Reading a minibinder interface on an ArsR family regulator

The surface this binder covers belongs to an ArsR family transcriptional regulator from Haloarculaceae. It combines a helical face, where charged and hydrophobic side chains mingle, with the edge of a strand and the loop beyond it. Every structure and every effect on binding described here is predicted by computation, and none is measured.

The target sequence: MSKDWEPETVFEVIGSEEVRRILAAANVDPVSVQALSDRLDASEPTVYRRVNVCQEYDLLREDTRVDADGNHYKVYETTLERVCFELDGGGFEVDIELHRELVEENTTVRDGESKSDSKQ

The starting binder, 90 residues long: GITFEYHPDEYDGLTQDEVEARYQAQFDEFRAELEELSAENAAEGKGPLTVELGLTLNPEEAYNLDEFVARDADGNVRLTLIFRRYYRRQ

This is the structural model for those sequences.
């Protein structure tokens, strides 16, 4: 699974104050849209839209929970461990680290290549 | 290095849209400084800048702390942008 993120778009997403609030809250504990709306004092439609953007960039992991009445509901957890942007005079490059046990995706080489098992 | 620091408490009485617009303006200023410094480094044959985002939730004082830290290739901090936002239970 490869990502074709434009670095400027990722930088703009992370530059959004509302996105950062969602990521910080969902990093503490998996949360529903309703819980995010309450904690952040933001409307549910706004939170839902921002959560969808975060999912598009794999910044949130979705899970399904079941309440005491047997109803399914969704919760979201921040998968982001580290976001780094490189600027080399010609524009942005992005290097995102996610929790490996949560999401499989393109992995940016952040350590020098030294292993014998060629993964890519 | 240059430090930008903003405390959201200064925005009392603003709508959420107005607060976001002010945060966006501050972020855009930081971005402009980053791009300028990156261009200067490239012209001097220096390595890239790396910007790392740190997110902290402080439940004891009920605020979020966002830190963007820009480092040069040697690891020295060149620019820092800090936002501190209080959150409220409703």

Target residues are always marked as such, and all others belong to the binder. Each variant is made from, and compared with, the current lead, meaning the best design so far. An edit carries forward only when its variant takes over that role.

1. In helix 1, S38 rests against target L87 and hydrogen bonds to the backbone of target L87 and G89. What does S38T do? Result: It is expected to reduce affinity. The model cannot place this binder reliably, so its contacts are unknown. Threonine keeps the hydroxyl, but its extra methyl may crowd a close approach to the backbone.

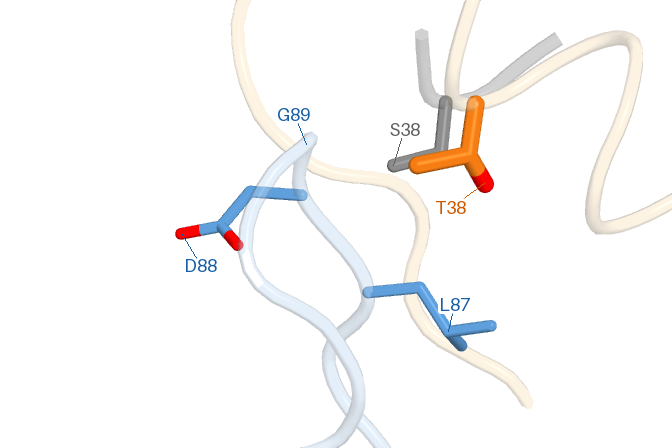
S38T beside target L87, D88 and G89, with the old side chain gray, the new one orange and target residues blue. Each close-up shows one of several predicted models, with close polar atoms joined by dashes; the description keeps to bonds found in a majority of the models.

2. R31, also in helix 1, forms salt bridges with target E8 and E12 and lies against target F11 and F92. How does R31M fare? Result: Computed binding goes down, and no dependable pose emerges. Methionine can imitate arginine's greasy stem but not its charged tip, so the salt bridges probably matter.

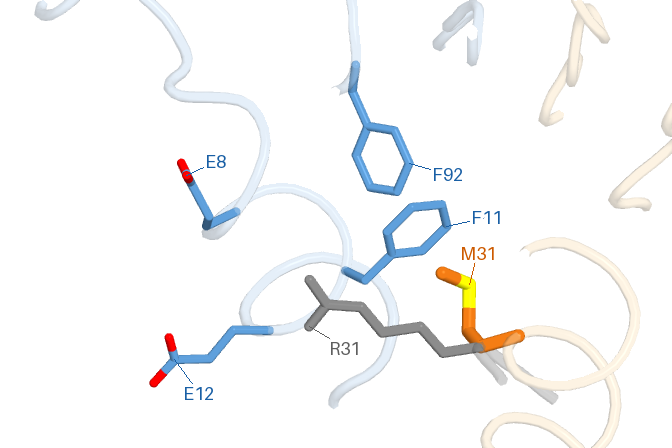
R31M among target E8, F11, E12 and F92.

3. What if R31F offers a ring to those same acidic and aromatic neighbours? Result: This variant is also less likely to bind, by the model, and its placement is uncertain. Both replacements remove the positive charge, suggesting that hydrophobic bulk alone is insufficient here.

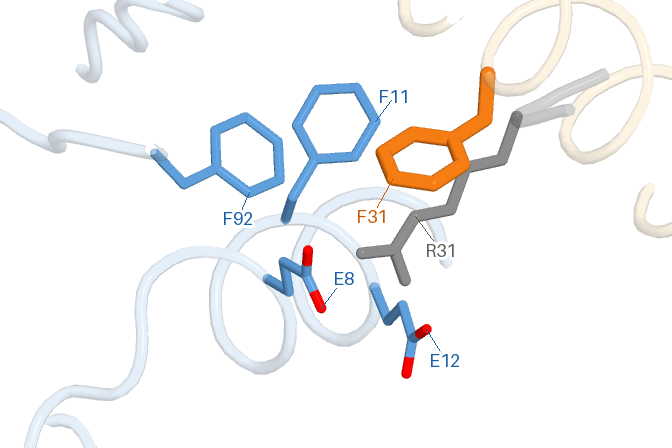
R31F among target E8, F11, E12 and F92.

4. Further along helix 1, L34 touches target F11 and E35 touches target F92. What follows from L34F+E35H? Result: The pair is predicted to be harmful. Crowding by the new rings is conceivable, but there is no trustworthy pose, and neither edit can be singled out.

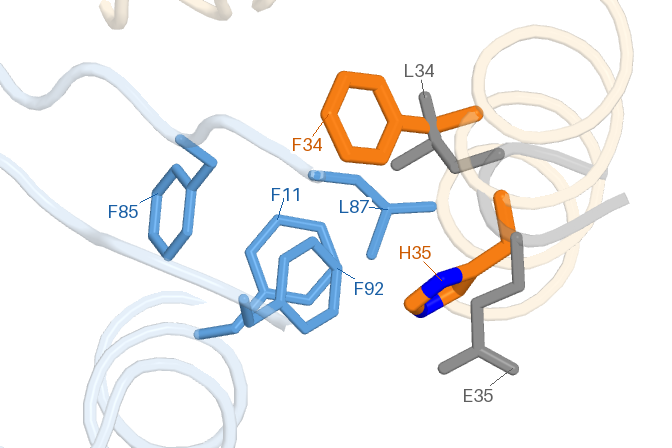
L34F+E35H near target F11, F85, L87 and F92.

5. F68, in strand 3, sits against target I14 and R20. Does the hydroxyl added by F68Y matter? Result: Computed binding is about the same, and the current lead stays. Tyrosine still meets target R20 and trades packing against target I14 for a hydrogen bond to its backbone. That bond may only repay the cost of taking the hydroxyl out of water.

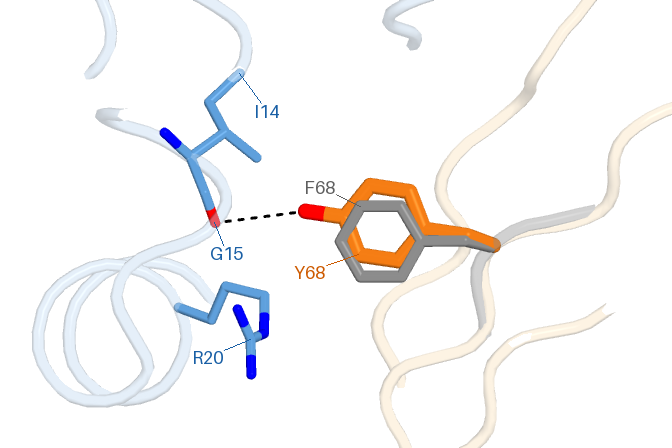
F68Y with target I14, G15 and R20.

6. In strand 2, L53 touches target I14 and R20 and pairs its backbone with target V83, while L57 touches target V28. What happens with L53K+L57F? Result: The combination is expected to hurt badly, and the model settles on no reliable arrangement. Burying a lysine charge beside target I14 is a plausible cause, though the larger residue at 57 could contribute.

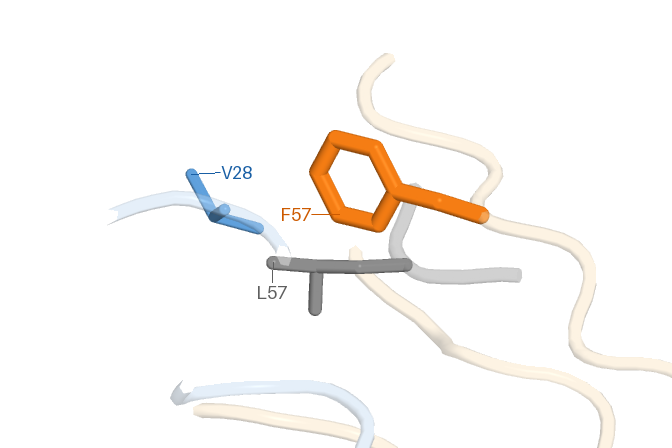
L57F near target V28, with the variant laid onto the earlier design's pose.

7. N64, in strand 3, only grazes target R21 and A24. What does N64F change? Result: It is expected to enhance affinity, and this variant becomes the current lead. The ring settles against both residues, and L55 gains contact with target L23. Alanine and the stem of arginine offer a nonpolar surface that phenylalanine probably covers better than asparagine.

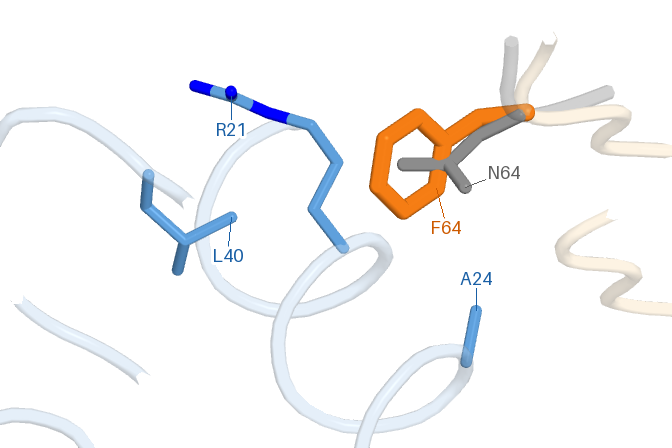
N64F beside target R21, A24 and L40.

8. F83, in strand 4, leans on target R20. How does exchanging its ring for an amide, F83Q, turn out? Result: Computed binding goes up, so F83Q joins N64F in the current lead. Glutamine hydrogen bonds to target R20, although L53 loses touch with target I14 and L55 with target L23. A polar partner seems to suit this side of the arginine.

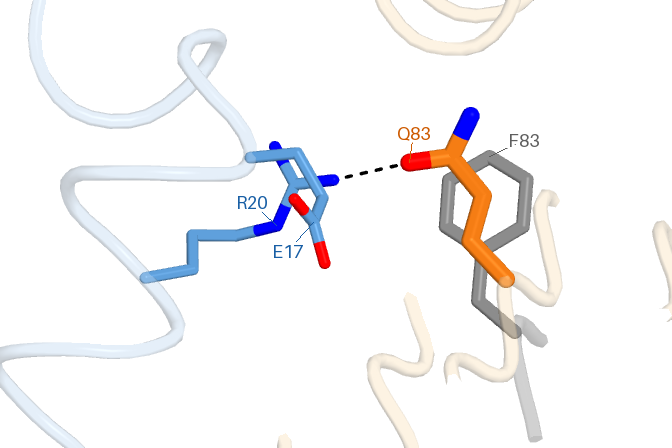
F83Q with target E17 and R20.

9. A42, in helix 1, just brushes target G89. What comes of the longer reach of A42K? Result: The edit is predicted to be harmless but brings no clear gain and is not kept. Lysine lies against target D88 and G89, while L57 loses contact with target A25. Contacts made by so flexible a side chain may be worth little.

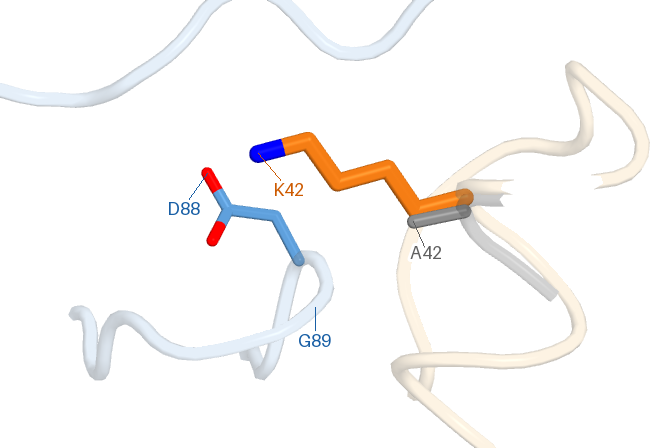
A42K beside target D88 and G89.

10. D66, in strand 3, lies against target R20 and forms a salt bridge with it, but sits near the like charge of target E17. Which way does D66A tip the balance? Result: Computed binding goes down sharply. Alanine still touches target R20, and L53 regains target I14. Losing the polar interaction apparently outweighs any relief from repulsion.

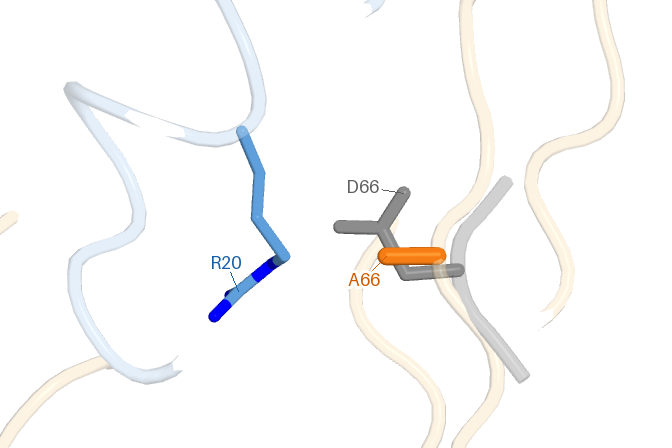
D66A at target R20, with the old binder laid onto the new pose.

11. L49, in strand 2, pairs its backbone with target L87. What if it changes together with D66, the partner of target R20, in L49R+D66Y? Result: This variant is far less likely to bind, by the model. R49 keeps the backbone pairing, and Y66 touches target E17 and R20, hydrogen bonding to the former. Despite new packing elsewhere, the salt bridge is gone and S38 loses its hold on target L87 and G89. Either loss could contribute.

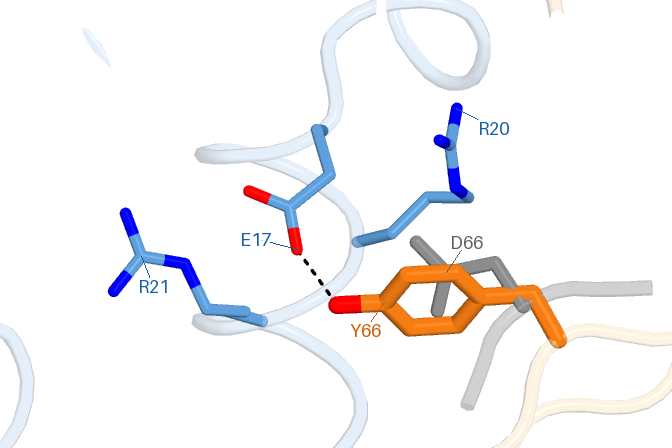
D66Y among target E17, R20 and R21.

12. F27, in helix 1, covers target F11 and G15. What is the effect of F27Y? Result: It is predicted to be very harmful. The ring keeps both neighbours, while F68 loses target I14 and some packing appears elsewhere. These contacts do not explain so large a drop, though burying an unpaired hydroxyl might.

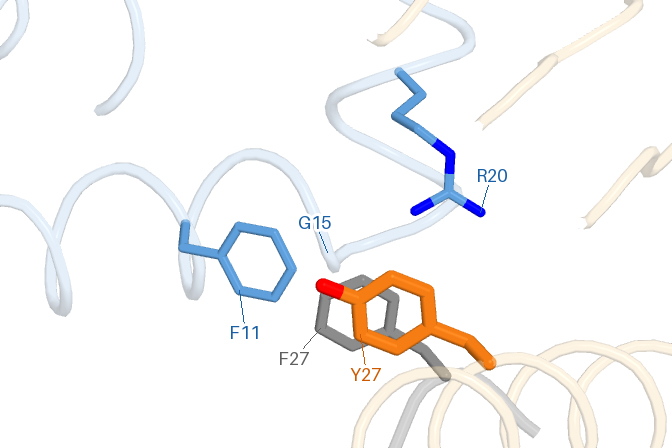
F27Y with target F11, G15 and R20.

13. In the current lead, L57 rests on target A25 and V28. How does the site take a charge, with L57E? Result: The edit is expected neither to help nor to hurt, and is left behind. Glutamate gives up that packing and scarcely reaches target R39, while D66 gains a salt bridge with target R21. The leucine contacts may be dispensable, or offset by better charge pairing.

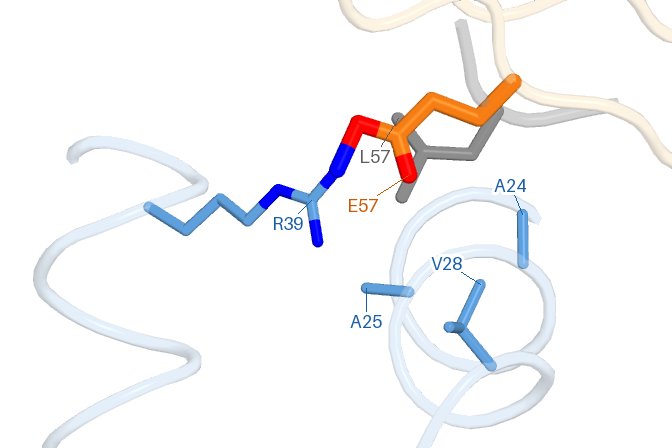
L57E near target A24, A25, V28 and R39.

14. L49 meets target L87 through a backbone hydrogen bond. Does a different side chain, L49F, make any difference? Result: It is expected to reduce affinity. The backbone bond survives, L34 and L53 gain packing, and L57 loses target A25. The contacts offer no clear explanation.

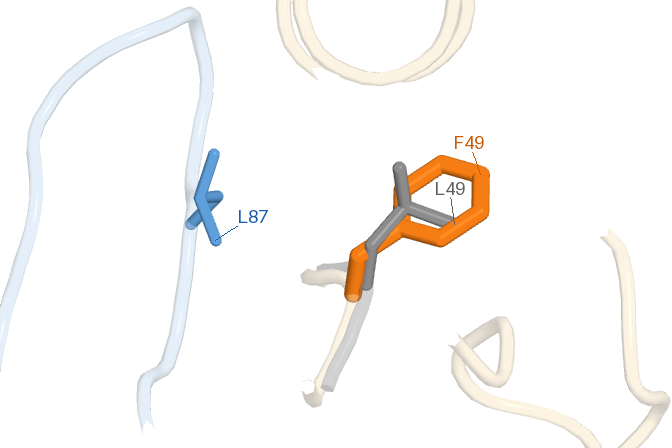
L49F beside target L87.

15. L55, in strand 2, lies against target R20. What happens when L55G removes its side chain? Result: The edit is expected to hurt. Glycine makes no lasting target contact, and the backbone bond between L53 and target V83 disappears. Its flexibility probably loosens the strand, adding to the cost of the lost packing.

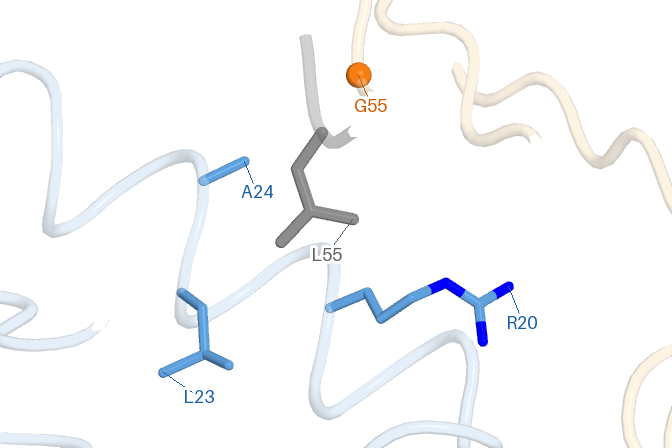
L55G near target R20, L23 and A24.

16. Y23, in helix 1, touches target E17, while P59, in a loop, has no consistent target partner. What does Y23F+P59E bring? Result: The pair is predicted to be helpful, and both edits enter the current lead. F23 still touches target E17, E59 forms a salt bridge with target R39, and L53 and L55 regain target I14 and L23, respectively. The new charge pair is an attractive explanation, but neither edit is tested alone.

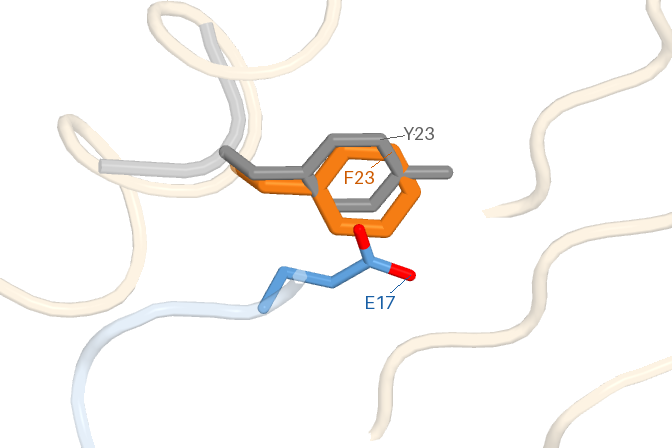
Y23F beside target E17.

17. F27 lies over target F11 and G15. How does a smaller hydrophobic residue, F27L, compare? Result: It is expected to reduce affinity greatly. Leucine keeps target G15 but loses target F11, and the binder shifts, parting R31 from target E12 and F68 from target I14. Taken with F27Y, this suggests that the site prefers a flat, wholly nonpolar ring.

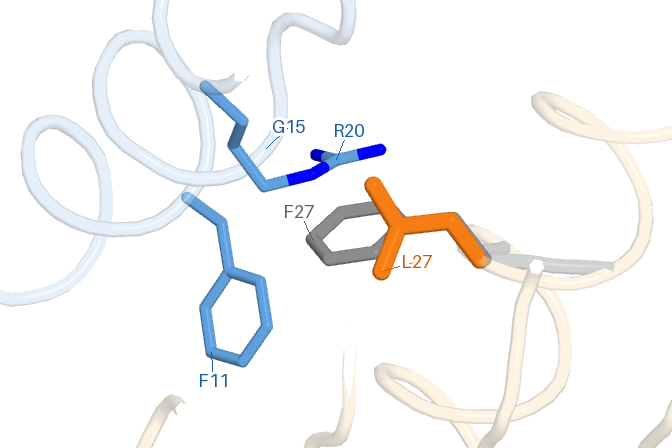
F27L with target F11, G15 and R20, the old binder laid onto the new pose.

18. L57 now touches target A24, A25 and V28, and D66 retains its salt bridge with target R20. Where does L57D+D66S leave things? Result: Computed binding hardly moves, and the current lead stands. D57 keeps target A24 and A25 and forms a salt bridge with target R39, to which Y87 also hydrogen bonds. S66 hydrogen bonds to target R20. Serine may preserve a polar link that alanine and tyrosine do not, or gains around target R39 may conceal a loss.

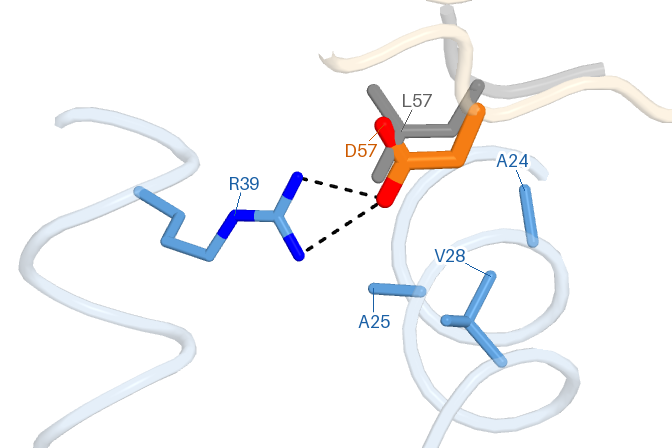
L57D near target A24, A25, V28 and R39.

The best design overall is variant 16, which carries Y23F+P59E+N64F+F83Q. By the model, it is far more likely to bind than the start, and its interface is predicted with confidence.

Its sequence: GITFEYHPDEYDGLTQDEVEARFQAQFDEFRAELEELSAENAAEGKGPLTVELGLTLNEEEAYFLDEFVARDADGNVRLTLIQRRYYRRQ

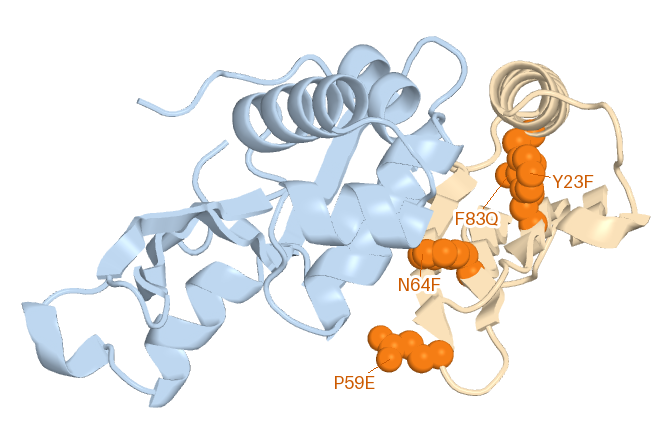
The whole final complex, with the target pale blue, the binder pale orange and the side chains that differ from the start as orange spheres.

What, then, does this target want from a binder? Along helix 1, the predictions favor phenylalanine at 27 over target F11 and G15, arginine at 31 beside target E8 and E12, and a small serine at 38 against the backbone of target L87 and G89. In strand 2, they favor backbone pairing from positions 49, 51 and 53 to target L87, F85 and V83, with leucines retained at 49, 53 and 55.

Around target R20, the predictions favor polar partners, aspartate at 66 and glutamine at 83, alongside an aromatic ring at 68. Phenylalanine at 64 suits the patch at target R21, A24 and L40. Glutamate at 59, facing target R39, and phenylalanine at 23 are supported only as a pair, while positions 42 and 57 show some tolerance for charge.

The changes to avoid, on these predictions, are shrinking or hydroxylating the side chain at 27, removing the charge at 31, adding a branch at 38 or a ring at 49, putting glycine at 55, and leaving position 66 without a polar link to target R20.